Biochemist: The target is an (R)-specific enoyl-CoA hydratase from Pseudomonadota: MSKLTNVTINEISIGQKATYTKTCTADDITLFAKVSGDVNPVHLDDEFAATTPFGKRIAHGMYTGALVSAALAVELPGPGTIYLGQELKFKAPVFINDEITVELEVETVREEKAIVGLKCTCTNQEGTVVAVGNATVMAPKKKMEVEAPALPSVTLG

The starting design is an 86-residue minibinder: SAEARRLARQARQVLRQIQGLAERLARVRAEMARRGLDNPDLVRQKASIFGQQAALTKRFMALMKQLQRLGGPEDDEVEAEAMAML

Co-folded model of the target and the binder:
């Protein structure tokens, strides 16, 4: 858990899968709004969100995209991966306290250039698909095992 | 499929009800600005509208979950319509 291990271009195979799970917190949404500049009231204003079809604040679509990025960078292929491109379709809202699981599946491998295509599927704790898409990455060539850095504390206020 | 189209029609009907409540809320808020934010009748109307919206959003989300399980294009279509209301 404290160590990150990658999967190199020589180890990767079509059909290989990995998962990455994170709970979406109210603080996550605030931090994402701060970092991205996306202050749309559907993400930040409870009274505004109550008037929408979703009834509650929803995470930014790209918050889920960031979870896909994290899965690629820490799980499959992991450290040393270069993220080249992404297609995403958002299928359902993500609410505060949803547990989101990203499943990655290797679909294509261009071994000479180390280019890997992965299918991305994001589901919540009830099995609802919240996002789908594909990622294109350059897989690492060198095997790595590294200690995951401690996540620094952040104070909102 | 016929079931997906039926559920989509129900979901769209709920979206129209939600939009109608949002329009009612806008009118109540405008009246509160004119007559006072603490008017007891208007405060009760606002609370009633939020209660009705909570029930409708729960129903809408249940219908969307059913549509997603069926796997046709109808869930994307209704989702786009809901997003257009934001």
């Amino acid at each position: 858990m404290s160590k990150l291990t990658n999967v190199t271009i020589n180890e990767i195979s079509i059909g290989q899968k990995a998962t990455y799970t994170k709970t979406c917190t109210a603080d996550d949404i605030t931090l994402f709004a701060k970092v991205s500049g996306d202050v749309n009231p559907v993400h930040l204003d409870d009274e505004f969100a109550a008037t929408t079809p979703f009834g509650k604040r929803i995470a930014h679509g790209m918050y889920t995209g960031a979870l896909v990025s994290a899965a690629l960078a820490v799980e499959l292929p992991g450290p040393g991966t270069i993220y080249l491109g992404q297609e995403l379709k958002f299928k359902a809202p993500v609410f505060i306290n949803d547990e989101i699981t990203v499943e990655l599946e290797v679909e294509t491998v261009r071994e000479e250039k180390a280019i890997v295509g992965l299918k991305c599927t994001c589901t919540n704790q009830e099995g609802t698909v919240v996002a789908v898409g594909n990622a294109t990455v350059m897989a690492p060539k060198k095997k790595m095992e590294v200690e995951a850095p401690a996540l620094p504390s952040v104070t909102l206020g | 499929s016929a079931e997906a189209r039926r559920l989509a029609r129900q979901a769209r009907q709920v979206l129209r009800q939600i939009q109608g409540l949002a329009e009612r809320l806008a009118r109540v808020r405008a009246e509160m600005a004119r007559r006072g934010l603490d008017n007891p009748d208007l405060v009760r109307q606002k609370a009633s509208i939020f209660g009705q919206q909570a029930a409708l959003t729960k129903r809408f989300m249940a219908l969307m979950k059913q549509l997603q399980r069926l796997g046709g294009p109808e869930d994307d279509e209704v989702e786009a319509e809901a997003m257009a209301m934001l």

Where does it sit?

Structural biologist: Its three helices cover the target's helical E47, A50 and T51, the loop from T52 to G55, and patches around K91 and V129. All structures and binding effects here come from computation rather than measurement.

Biochemist: Binder E79, in helix 3, rests against target F54. With E79F, how would the design fare relative to the start?

Structural biologist: Likely far better, making it the running best. The ring touches target F54, F90, K91, A92 and P93. This largely nonpolar patch probably suits an aromatic group better than a carboxylate.

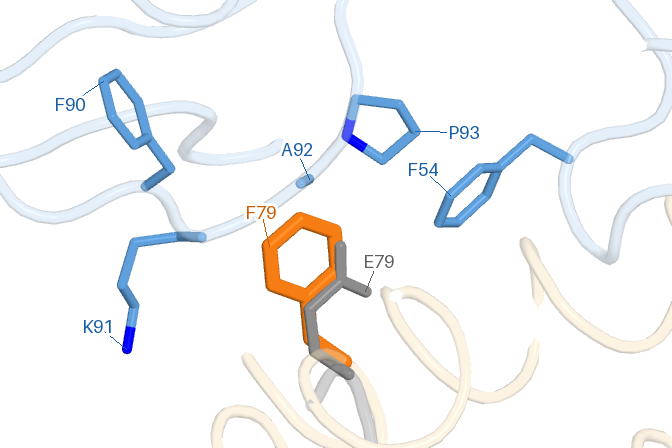
E79F beside target F54 and F90 to P93, with the old side chain gray, the new one orange and target residues blue. In every panel, a dashed line is a polar contact in that particular model; the text goes by what most predictions agree on, which may be fewer bonds.

Biochemist: Binder I18, in helix 1, touches target P53, while Q68, in helix 2, hydrogen-bonds to the target's V129 backbone. Would I18L with Q68N hurt binding?

Structural biologist: No, likely no real effect, and neither is kept. Both contacts survive, and N68 also meets target T128. These similar side chains seem to do similar jobs.

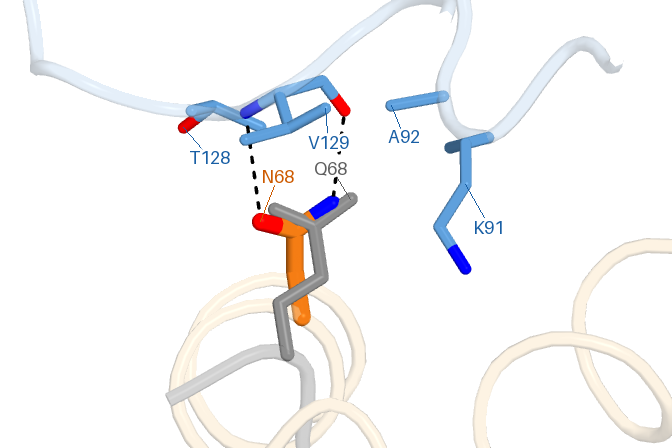
Q68N near target T128 and V129.

Biochemist: Binder A82, in helix 3, lies against target P53 and F54. Is the A82S mutant a downgrade?

Structural biologist: Yes, a predicted downgrade. Serine only grazes those residues, and its hydroxyl may be poorly suited to their nonpolar rings.

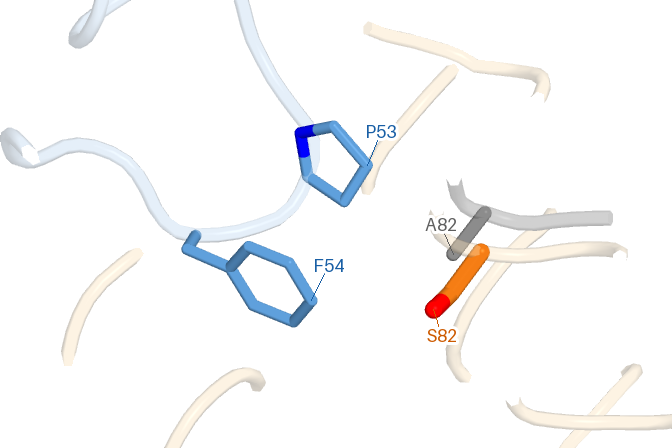
A82S beside target P53 and F54.

Biochemist: The binder's terminal L86 contacts target V42, T52 and F54. How would L86W fare against the running best?

Structural biologist: Likely far worse. Tryptophan keeps target V42 and T52 but trades F54 for P53, and binder Q53 loses contacts with target T51 and T52. Its bulk probably disturbs the surrounding fit.

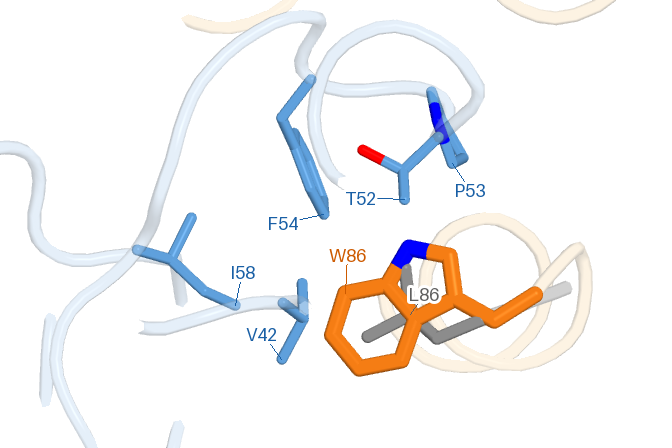
L86W among target V42, T52, P53 and F54.

Biochemist: Would replacing that same leucine with phenylalanine, L86F, hurt?

Structural biologist: Yes, it's predicted to hurt. The ring keeps leucine's partners and adds target P53, but binder Q53 and T57 lose packing nearby. Accommodating it may cost more than it gains.

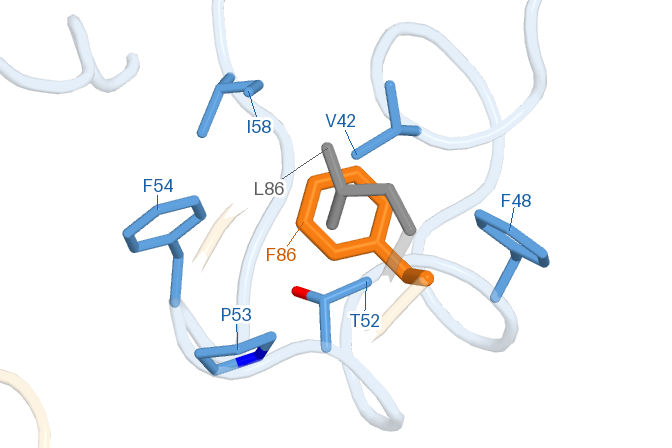
L86F among target V42, T52, P53 and F54.

Biochemist: Binder Q53, in helix 2, touches target A50 and T51 and hydrogen-bonds to the backbone from A50 to T52. Should Q53L count as a downgrade?

Structural biologist: No, a large predicted upgrade, and it joins E79F in the running best. Leucine rests on target T51, while binder F50 gains contact with target E47 and T51. Nonpolar packing may outweigh hydrogen bonds that merely replace bonds to water.

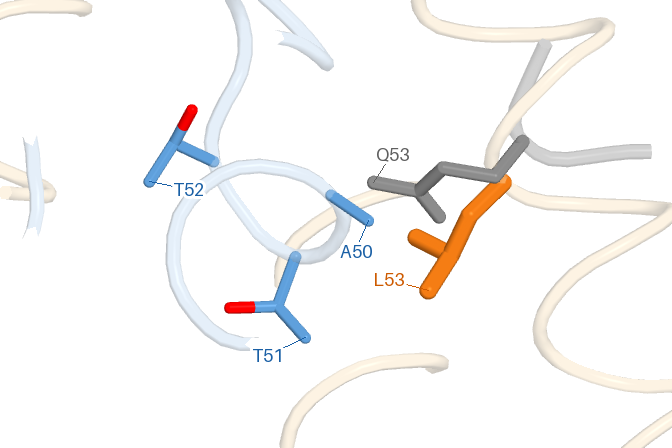
Q53L beside target A50, T51 and T52.

Biochemist: Binder D76, in helix 3, forms salt bridges with target K89 and K91. How would the D76V mutant compare?

Structural biologist: Likely worse than the running best. Valine touches target K91 but cannot pair with either charge, which probably explains the loss.

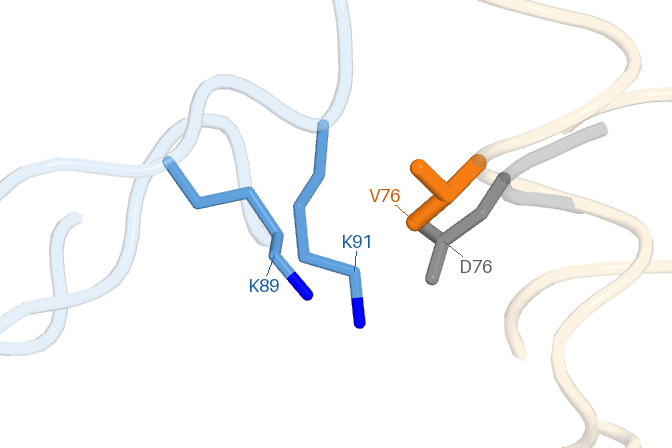
D76V near target K89 and K91.

Biochemist: Binder R29, in helix 1, lies against target E47 and forms a salt bridge with it. Would R29H weaken binding?

Structural biologist: No, little change is expected. Histidine hardly reaches target E47, suggesting that this bridge contributes little.

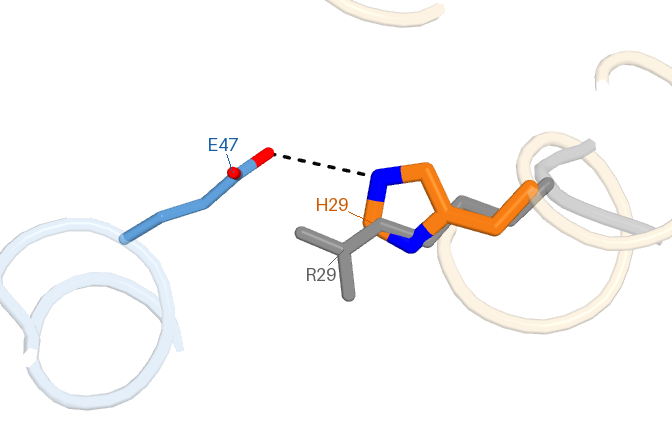
R29H near target E47.

Biochemist: Binder K46, in helix 2, also pairs with target E47. Is K46R a step down?

Structural biologist: No, essentially a lateral move in the predictions, so lysine stays. Arginine preserves the charge and the salt bridge.

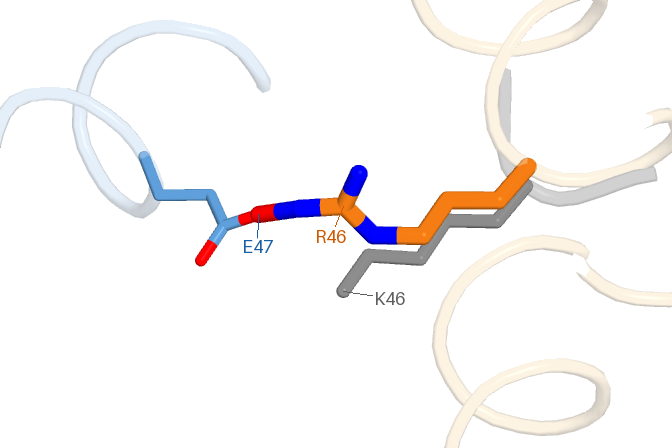
K46R near target E47.

Biochemist: Binder L86 still touches target V42, T52 and F54. With Q53L now present, how would L86F fare?

Structural biologist: Likely on par with the running best, so leucine stays. The ring adds target F48 and P53, while binder F50 loses target T51. Its cost seems to depend on the neighbouring residues, but neither setting rewards the extra bulk.

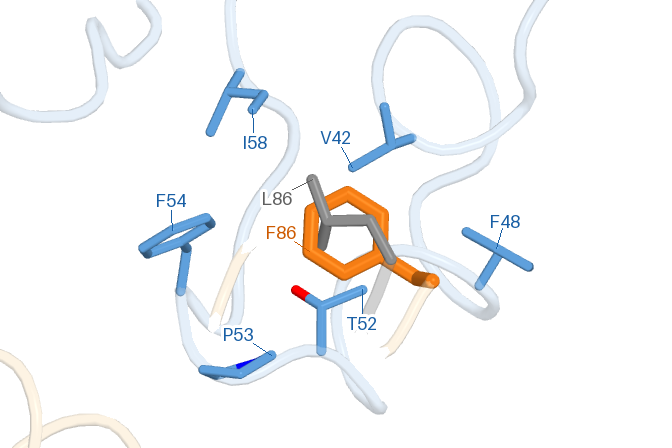
L86F among target V42, F48, T52, P53 and F54.

Biochemist: Binder T57, in helix 2, sits against target P53, F54 and G55. Would T57I hurt?

Structural biologist: Yes, it's predicted to hurt badly. Isoleucine touches the same residues, but binder F50 loses target E47, and binder F60 loses target F54. The larger side chain may push helix 2 away from the loop.

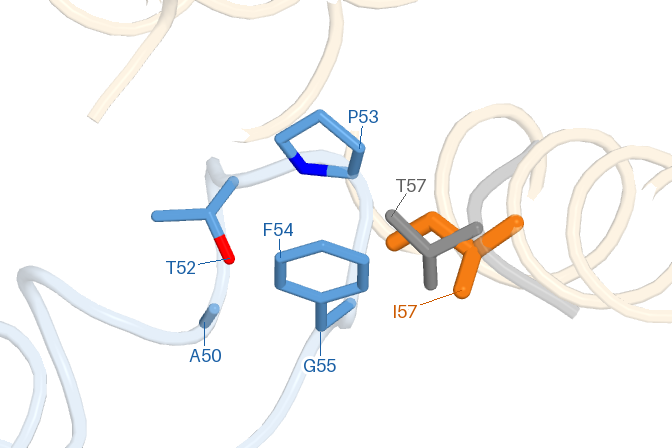
T57I beside target P53, F54 and G55.

Biochemist: Returning to binder R29 and its salt bridge with target E47, is the R29Y mutant a downgrade?

Structural biologist: No, it is predicted to be about level, and is not kept. Tyrosine hydrogen-bonds to target E47, again suggesting that a charge is optional here.

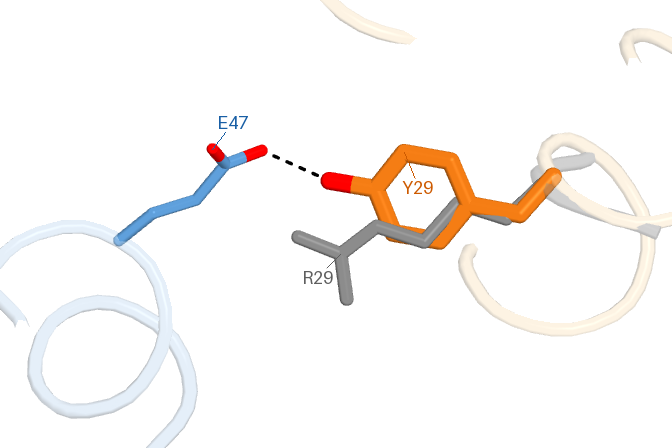
R29Y near target E47.

Biochemist: Binder T57 contacts the target's P53 to G55 stretch, and binder D75, in helix 3, forms a salt bridge with target K91. How would T57A with D75H fare?

Structural biologist: Likely better, and both enter the running best. Alanine just brushes target T52 to G55, while histidine lies against target K91 and hydrogen-bonds to its backbone. Reduced crowding or the new bond could help, but neither substitution can be credited alone.

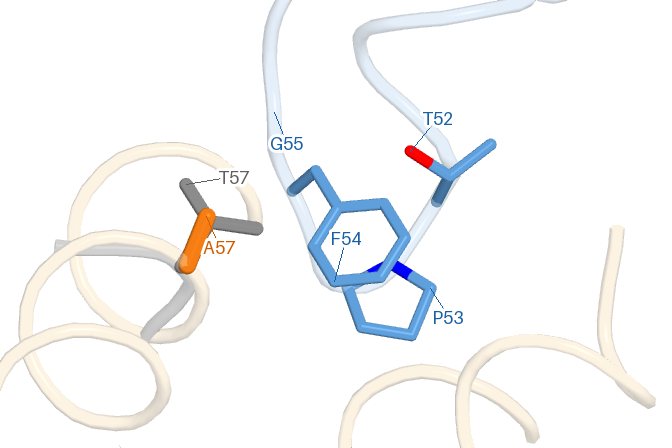
T57A beside target T52, P53, F54 and G55.

Biochemist: Binder F50, in helix 2, touches target E47 and A50, and binder H75 has that backbone bond to target K91. Would F50N with H75F hurt?

Structural biologist: Yes, weaker binding is expected. N50 makes no lasting contact, F75 touches target K91 without the hydrogen bond, and binder K46 loses its bridge to target E47. Either substitution, or both, could be responsible.

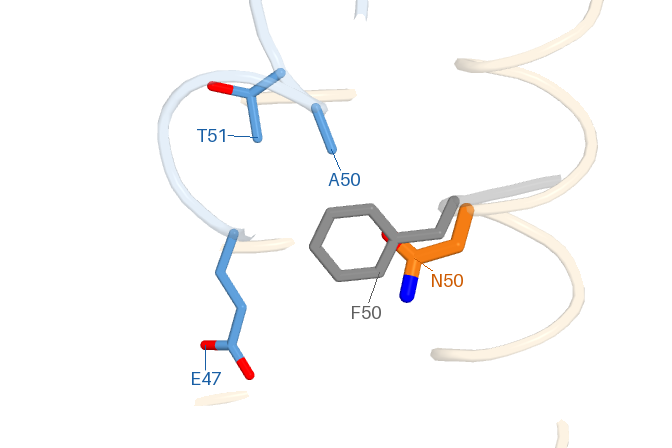
F50N near target E47, A50 and T51.

Biochemist: Binder A57 only skims the target's T52 to G55 loop. Is A57V a downgrade?

Structural biologist: Yes, a predicted downgrade, although valine makes fuller contact with target P53, F54 and G55. Together with T57I, this suggests there is little room for a branched nonpolar side chain.

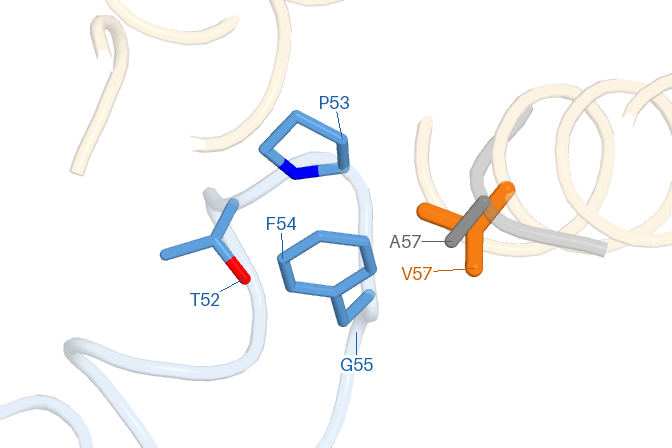
A57V beside target T52, P53, F54 and G55.

Biochemist: Binder F50 still rests on target E47 and A50. How would the F50H mutant fare?

Structural biologist: Likely on par with the running best, which stays unchanged. Histidine makes only glancing contact with target A50, so close packing here may be dispensable.

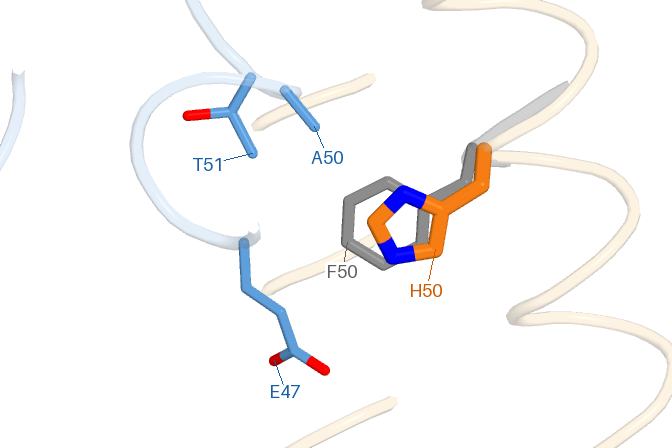
F50H near target E47, A50 and T51.

Biochemist: Which design is best overall?

Structural biologist: The one carrying Q53L, T57A, D75H and E79F. Its interface is confidently modelled, and it is predicted to bind far better than the start: SAEARRLARQARQVLRQIQGLAERLARVRAEMARRGLDNPDLVRQKASIFGQLAALAKRFMALMKQLQRLGGPEHDEVFAEAMAML

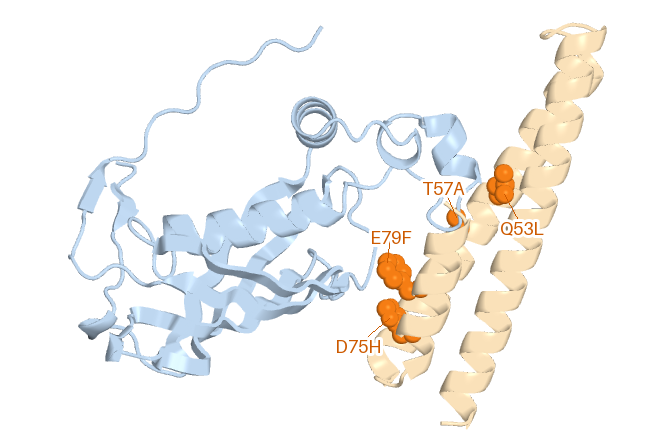
The final complex, with the target pale blue, the binder pale orange and side chains that differ from the start as orange spheres.

Biochemist: What does this target want from a binder?

Structural biologist: The predictions favor nonpolar coverage around the target's P53 and F54. The clearest gains come from an aromatic ring at binder position 79, between target F54 and the F90 to A92 stretch, and from leucine at binder position 53, against target T51.

They also favor alanine at binder positions 57 and 82, close to the loop, and leucine at 86. Near target K91, they favor an acidic residue at binder position 76, with histidine at 75 supported only in combination with alanine at 57. Binder positions 29, 46 and 50, around target E47, appear more forgiving.

On the binder, they argue against valine or isoleucine at 57, serine at 82, valine at 76 and, at 86, tryptophan in particular. Fuller contact at a single position does not reliably improve predicted binding.